Biochemist: A tryptophan sits in a loop at this site on the target, an Rrf2 family transcriptional regulator from unclassified Spirochaetota. The binder is an antibody Fv, numbered sequentially along each chain.

Target: MSELVQISEAALLALHSMVMIAQSHGGWVSVREIAEKTSSSENHLAKVMQRLTRAGHVRSVRGPKGGFMLAADPDKISLLDIYEAIEGKVTHTSCPFKRDKCLFNFCIFYGLIGKTTDDLVRHLSSTTLKMMAEK

Starting binder: VH: QVQLQQSGAELVRPGTSVKVSCKASGYIFAKQPIQWIKQRPGQGLEWIGVISLDGELIDYNANFKGKATLTADKSSSIVYMQLSSLTSDDSAVYFCARFDSKSPIGLAYWGQGTTLTVSS VL: DVVMTQTPLSLPVSLGDQASISCSSSQSLTASNGNTFLHWYLQKPGQSPKLLIYKGSNRASGVPDRFSGSGSGTYFTLKISRVEAEDLGVYFCSQDIQAPYTFGGGTKLEIK

In silico complex, binder last:
């Protein structure tokens, strides 16, 4: 099964987990609750959340069940910040073939790959966790 | 308006136990963390631990394990701290505190403090 | 545990003076995104501590602009540009990057 746009499972998990935590309105959410609602393993989730912790977006709270809460103001965390904490900085490459020179003096995609990438990046960078928590 | 209202001052004998309450009101949520902090006279602040208002998430400073027990009454939004085997070292002011619910950054709200005096 | 060291312990001033308080930590308090888990509190006599500066440099609601925080990593400074009578009290720095959360020993700002 293939899709034209592919976002890694780790990045999808990070994005959804962060929205769940932001919806707690200053509380924390357990590893178990996030894993259950996202249908993910607790081990995979723990690795993703550790990366978000190192990036400074969440902090962990010790205890019998463990949990996470935001480490920054939700209106100052964009979806792009979360994505990049998992995947690294997004580069705006318009050519999916990634060659030094294009074979043609025109793009067979007519620039659409670049435009679609720019639209997605614009959405992610302009959308904050606060906006998502208020839905 | 967010408020943390603590129980009143306590004068107790060594070797006994005491239970201090902290009632949360205003913008409250079941998973909201409530911190407990000790301040001895003329000394700094020590973090005791944290409990969520629903009582399900609890963590302690290792220095207070066995001394402090945190519990919560979910229906009333009250958390409790029980201190056991009291000695003069337990004489202090005890605060509950919490983050702001919109921006969980720093301890924005503090209770008024509960003075505990352990006297023989 | 993260050890927080605060200097000076006592800072006598005249009203209108500039004041500066330092706080250092045994570990970096700055995450890879630059966020700093260092906060400042003011405790006036007979009162609970009140949040003054969060994340190293951000003033809490209602805090006058004569208060400023700076620093990163393991060293942080709180400055008061013109001390007023209501600024007197004990200042604490704190970290919440990891449990147990810890506080500096405090700095008493008092009139000469």
């Amino acid at each position: 099964m293939s899709e034209l746009v592919q976002i890694s499972e780790a990045a999808l998990l990070a994005l959804h987990s962060m929205v769940m935590i932001a919806q707690s309105h200053g509380g924390w959410v357990s590893v178990r609750e996030i894993a259950e609602k996202t249908s993910s393993s607790e081990n995979h989730l723990a690795k993703v959340m550790q990366r978000l912790t190192r990036a400074g977006h969440v902090r962990s709270v010790r205890g019998p069940k463990g949990g996470f809460m935001l480490a920054a103001d939700p209106d100052k965390i964009s979806l792009l910040d979360i994505y990049e904490a998992i995947e690294g900085k997004v580069t705006h490459t318009s050519c999916p073939f990634k060659r030094d020179k294009c074979l043609f003096n025109f793009c067979i995609f007519y620039g659409l790959i670049g435009k679609t990438t720019d639209d997605l990046v614009r959405h992610l960078s302009s959308t904050t966790l606060k906006m998502m928590a208020e839905k | 308006q967010v408020q943390l209202q603590q129980s009143g001052a306590e004068l107790v004998r060594p070797g006994t136990s005491v239970k201090v309450s902290c009632k949360a009101s205003g913008y409250i949520f079941a998973k909201q963390p409530i911190q407990w902090i000790k301040q001895r006279p003329g000394q700094g602040l020590e973090w005791i631990g944290v409990i969520s208002l629903d009582g399900e998430l609890i963590d302690y400073n290792a220095n207070f394990k066995g001394k402090a027990t945190l519990t919560a009454d979910k229906s009333s939004s009250i958390v409790y701290m029980q201190l056991s085997s009291l000695t003069s070292d337990d004489s202090a002011v005890y605060f509950c505190a919490r983050f702001d619910s919109k921006s969980p950054i720093g301890l924005a709200y503090w209770g008024q403090g509960t003075t505990l005096t352990v006297s023989s | 545990d993260v050890v927080m060291t605060q200097t000076p312990l006592s800072l006598p001033v005249s009203l209108g003076d500039q004041a500066s308080i330092s706080c250092s930590s045994s570990q970096s308090l700055t995450a890879s995104n630059g966020n700093t888990f260092l906060h400042w509190y003011l405790q006036k006599p007979g009162q609970s501590p009140k949040l003054l500066i969060y994340k190293g440099s951000n003033r809490a609601s209602g805090v006058p602009d004569r208060f400023s925080g700076s620093g990163s990593g393991t060293y942080f400074t709180l400055k008061i540009s013109r001390v007023e009578a209501e600024d007197l009290g004990v200042y604490f720095c704190s970290q919440d990057i990891q449990a147990p959360y810890t506080f500096g020993g405090g700095t008493k700002l008092e009139i000469k």

Structural biologist: That is target Trp28, which starts against heavy-chain Pro33, Val50 and Leu57. All structures and binding effects here are model predictions, not experimental findings. Each variant is compared with the parent, the best design so far.

Biochemist: Is the binder improved by heavy-chain Leu53→Tyr/Phe99→Tyr/Ser101→Phe?

Structural biologist: It appears so in the predictions, making this the parent. Tyr99 keeps target Met69 but leaves Arg59, while positions 53 and 101 stay peripheral. Heavy-chain Gln32 gains a hydrogen bond to target His25's backbone. No single swap can take the credit.

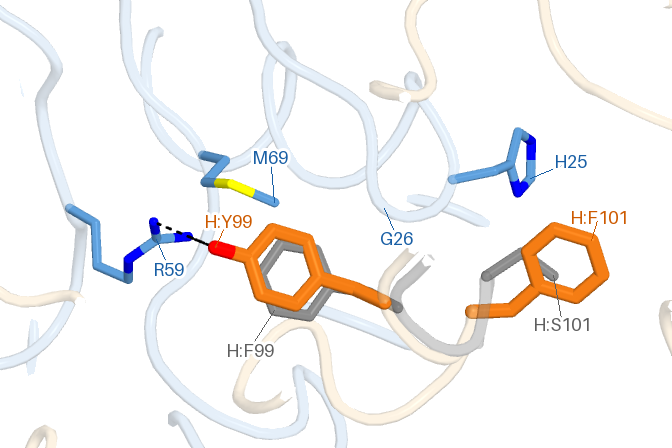
Heavy-chain Phe99→Tyr/Ser101→Phe near target His25, Gly26, Arg59 and Met69, with old side chains gray, new ones orange and the target blue. Here and below, any dashes link polar atoms that lie close in one sampled model; some don't hold up in repeat predictions, and the text doesn't count them.

Biochemist: Up, down or flat for heavy-chain Lys31→Tyr/Pro33→Asp/Lys102→Asp?

Structural biologist: Predicted sharply down, with no reliable pose. Tyrosine cannot reproduce Lys31's salt bridge to target Glu33, and aspartate probably suits Pro33's nonpolar spot beside target Met69 poorly.

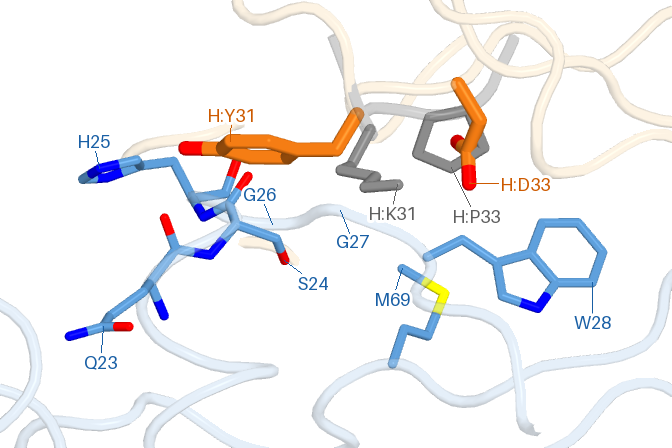
Heavy-chain Lys31→Tyr/Pro33→Asp overlaid on the parent's pose, near target Gly27, Trp28 and Met69.

Biochemist: Good or bad for binding: heavy-chain Lys102→Asp with light-chain Tyr101→Leu?

Structural biologist: Bad, as modelled. Asp102 skirts target Asp73 as the lysine does, so like charges may repel. Leu101 gives up the tyrosine's faint contact with target Arg59 and Val61.

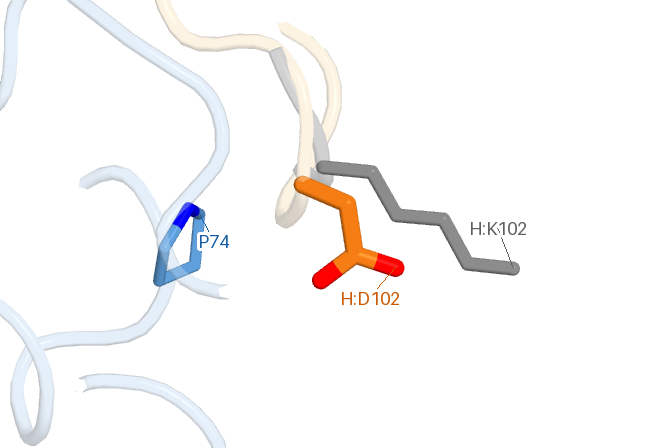
Heavy-chain Lys102→Asp beside target Pro74.

Biochemist: Do heavy-chain Phe29→Asn/Gln32→Leu and light-chain Asn35→Tyr help?

Structural biologist: It appears not; predicted binding worsens. Asn29 trades packing against target His25 for a hydrogen bond to Ser24's backbone. Leu32 loses the bond to target His25, and Tyr35 rests against target Ala72 instead of bonding to Gly56 and Ala71.

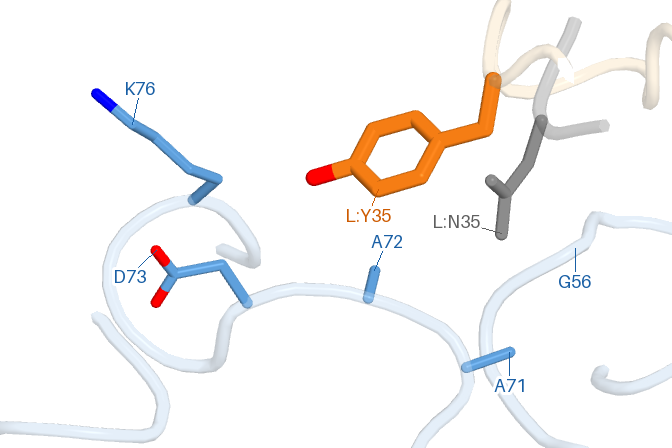
Light-chain Asn35→Tyr near target Gly56, Ala71 and Ala72.

Biochemist: Which way does binding move with heavy-chain Leu57→Tyr and light-chain Phe37→Gln/Lys55→Met?

Structural biologist: Far down, by prediction, and the complex cannot be placed convincingly. Leu57 nestles among target Trp28, Val29, Ser30 and Lys65, where tyrosine may be too bulky. Gln37 also removes the ring covering target Ala71.

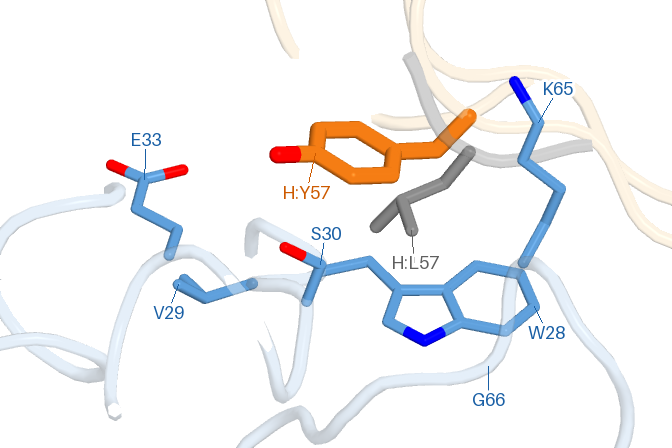
Heavy-chain Leu57→Tyr overlaid on the parent's pose, near target Trp28, Val29, Ser30 and Lys65.

Biochemist: Good or bad: heavy-chain Val50→Ala/Tyr99→Phe?

Structural biologist: Good, the predictions say, so this becomes the parent. Ala50 still meets target Trp28, and Phe99 still meets Met69. The contacts don't explain the gain, though smaller side chains may seat better against these nonpolar partners.

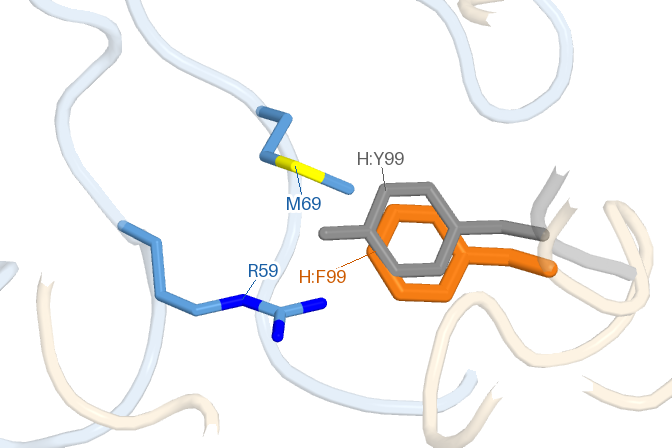
Heavy-chain Tyr99→Phe beside target Arg59 and Met69.

Biochemist: Is it improved by heavy-chain Gln32→His/Phe101→Met?

Structural biologist: It appears not; computed binding is much worse. His32 keeps the bond to target His25, Met101 only grazes target Gly26 where phenylalanine lies against it, and heavy-chain Lys31 leaves target Ser24. These modest changes hardly explain the drop.

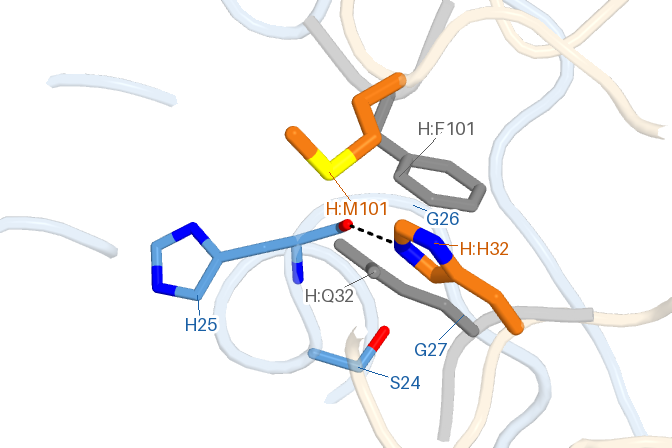
Heavy-chain Gln32→His/Phe101→Met near target Ser24, His25 and Gly26.

Biochemist: Up, down or flat for light-chain Phe37→Leu/Asp96→Glu/Pro100→Lys?

Structural biologist: Steeply down, as predicted. Glu96 preserves the salt bridge to target Arg59, but Leu37 loses the ring's packing against Arg59 and Ala71, and Lys100 finds no partner. Light-chain Ser32 and Asn33 also lose hydrogen bonds to the backbone of target Arg54 and Ala55.

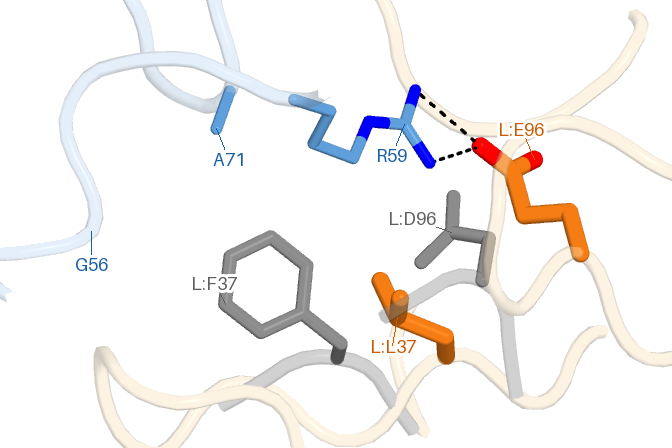
Light-chain Phe37→Leu/Asp96→Glu near target Gly56, Arg59 and Ala71.

Biochemist: Is heavy-chain Phe99→Tyr/Ile105→Thr good or bad?

Structural biologist: Bad, in the model. Tyr99 adds a hydrogen bond to target Arg59, while Thr105 surrenders isoleucine's contact with target Ala71 and Ala72. An extra hydrogen bond need not pay, since polar groups must shed water to make it.

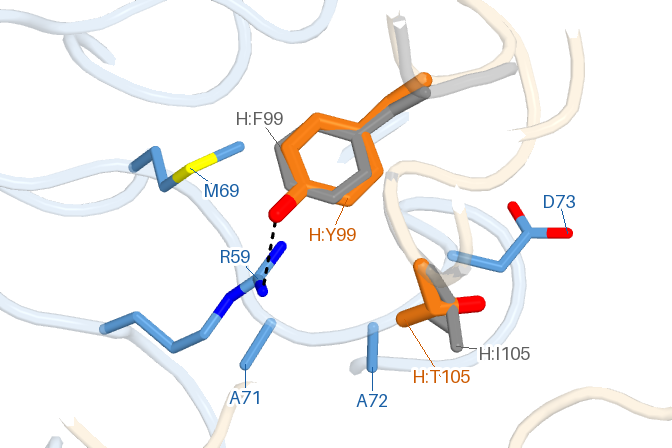
Heavy-chain Phe99→Tyr/Ile105→Thr near target Arg59, Met69, Ala71 and Ala72.

Biochemist: Does heavy-chain Pro33→Thr with light-chain Asn33→Ile improve things?

Structural biologist: It appears not; predicted binding falls greatly. Thr33 scarcely reaches target Trp28, which proline sits against, and heavy-chain Ala50 loses it too. Ile33 still touches target Ala55, but lacks the amide that bonds to its backbone.

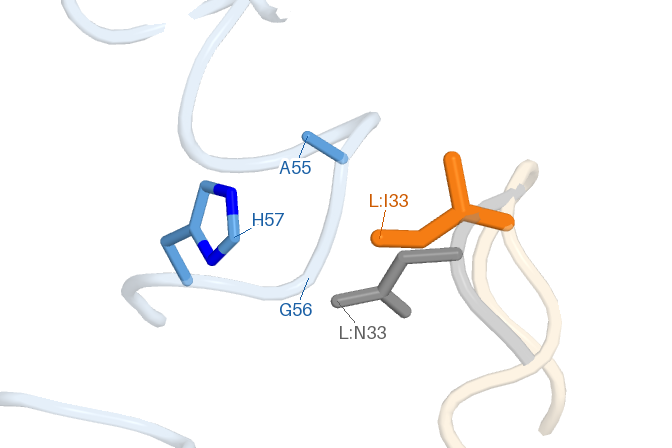
Light-chain Asn33→Ile near target Ala55, Gly56 and His57.

Biochemist: Which way for heavy-chain Ser52→Gly/Phe101→Leu/Ile105→Glu?

Structural biologist: Flat, by prediction, so the parent stays. Gly52 remains marginal to target Trp28, Leu101 leaves target Gly26, and Glu105 merely brushes target Ala72 and Asp73. New packing elsewhere, including heavy-chain Pro104 against target Ala71, may compensate.

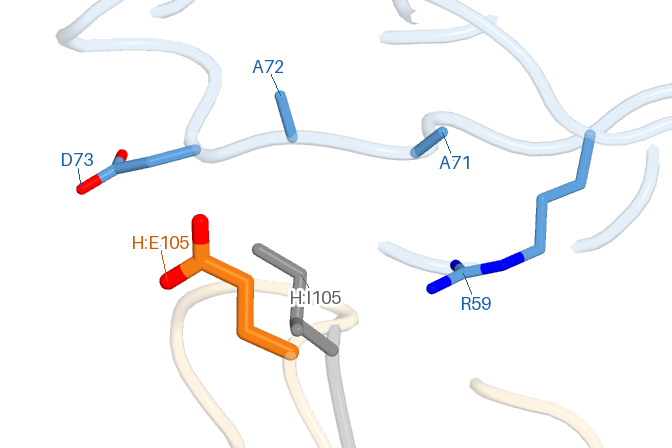
Heavy-chain Ile105→Glu near target Ala71, Ala72 and Asp73.

Biochemist: Good or bad: heavy-chain Phe101→Pro/Ile105→Thr with light-chain Asn35→Ser?

Structural biologist: Predicted good, giving a new parent. Yet Pro101 and Thr105 make only glancing contact, and Ser35 drops the bonds to target Gly56 and Ala71. Light-chain Lys55 now bonds to that alanine's backbone instead. Proline might stiffen the loop, but the contacts leave the gain largely unexplained.

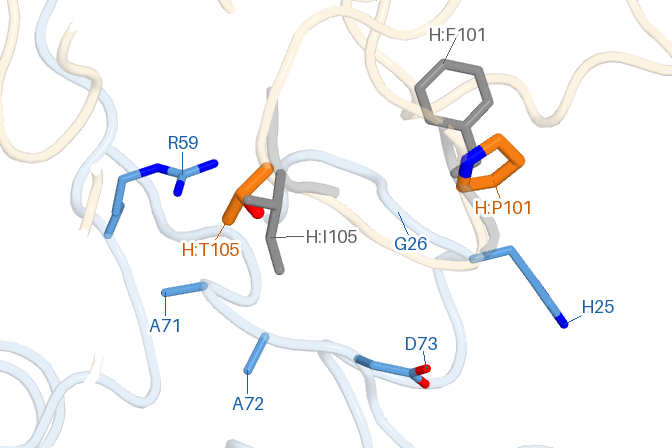
Heavy-chain Phe101→Pro/Ile105→Thr near target His25, Gly26, Arg59 and Ala71.

Biochemist: Is the binder improved by heavy-chain Pro33→Lys/Gln35→Leu/Lys102→Phe?

Structural biologist: It appears not; the prediction is far worse, with no trustworthy arrangement. Gln35 and Lys102 are fringe contacts in the parent, so a long, charged lysine replacing Pro33 against target Trp28 is a plausible, unproven cause.

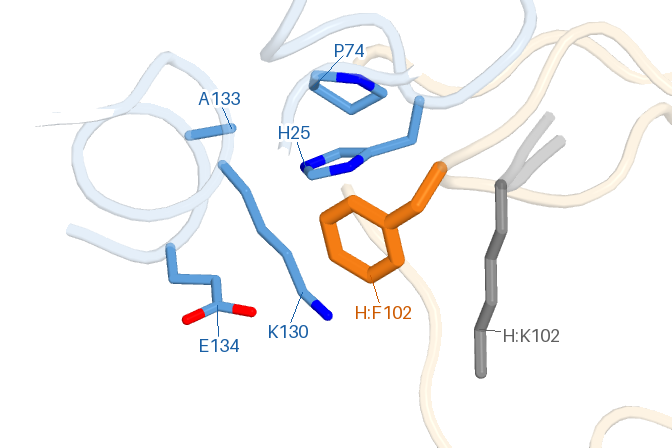
Heavy-chain Lys102→Phe near target His25 and Pro74.

Biochemist: Up, down or flat for heavy-chain Ala50→Val/Phe99→Tyr?

Structural biologist: Down, as computed. Val50 loses target Trp28, although Tyr99 adds contact with target Arg59. Heavy-chain Glu56 and Leu57 also let go of target Lys65. Again the smaller pair is favored, though neither swap is isolated.

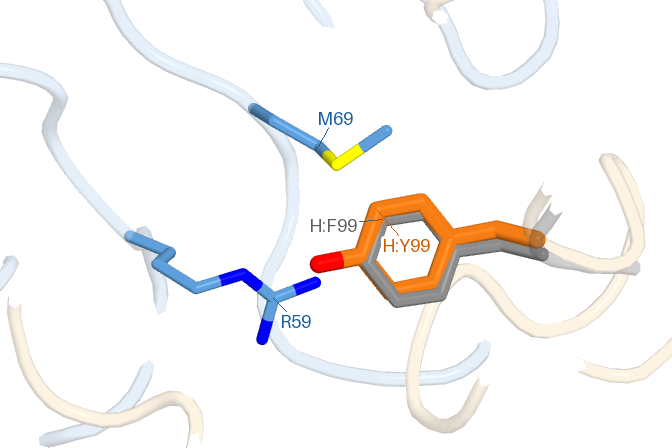
Heavy-chain Phe99→Tyr beside target Arg59 and Met69.

Biochemist: Which design comes out best?

Structural biologist: The one carrying heavy-chain Val50→Ala/Leu53→Tyr/Ser101→Pro/Ile105→Thr and light-chain Asn35→Ser. It is predicted to bind far better than the start, with a confidently modelled interface.

Final binder: VH: QVQLQQSGAELVRPGTSVKVSCKASGYIFAKQPIQWIKQRPGQGLEWIGAISYDGELIDYNANFKGKATLTADKSSSIVYMQLSSLTSDDSAVYFCARFDPKSPTGLAYWGQGTTLTVSS VL: DVVMTQTPLSLPVSLGDQASISCSSSQSLTASNGSTFLHWYLQKPGQSPKLLIYKGSNRASGVPDRFSGSGSGTYFTLKISRVEAEDLGVYFCSQDIQAPYTFGGGTKLEIK

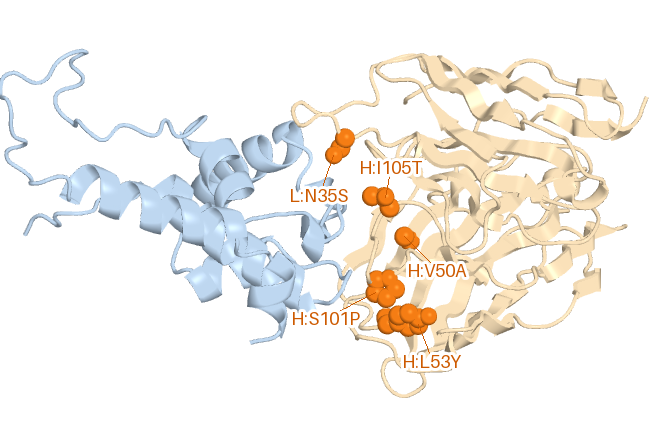
The final complex, with the target pale blue, the binder pale orange and side chains differing from the start as orange spheres.

Biochemist: What does this target want from a binder?

Structural biologist: The predictions favor nonpolar heavy-chain Pro33, Ala50 and Leu57 around target Trp28, and aromatic rings at heavy-chain Phe29, heavy-chain Phe99 and light-chain Phe37, against target His25, Met69 and Ala71 respectively.

Opposite charges surround these: heavy-chain Lys31, Glu56 and Asp59 pair with target Glu33, Lys65 and Arg62, and light-chain Asp96 with target Arg59. Polar heavy-chain Gln32 and light-chain Ser32, Asn33 and Lys55 bond to the target's backbone.

Heavy-chain positions 101 and 105 and light-chain 35 can do with small side chains. The predictions disfavor replacing heavy-chain Pro33, enlarging heavy-chain 50 and 99 together, or removing light-chain Phe37's ring or Asn33's amide, although every such swap comes bundled with others.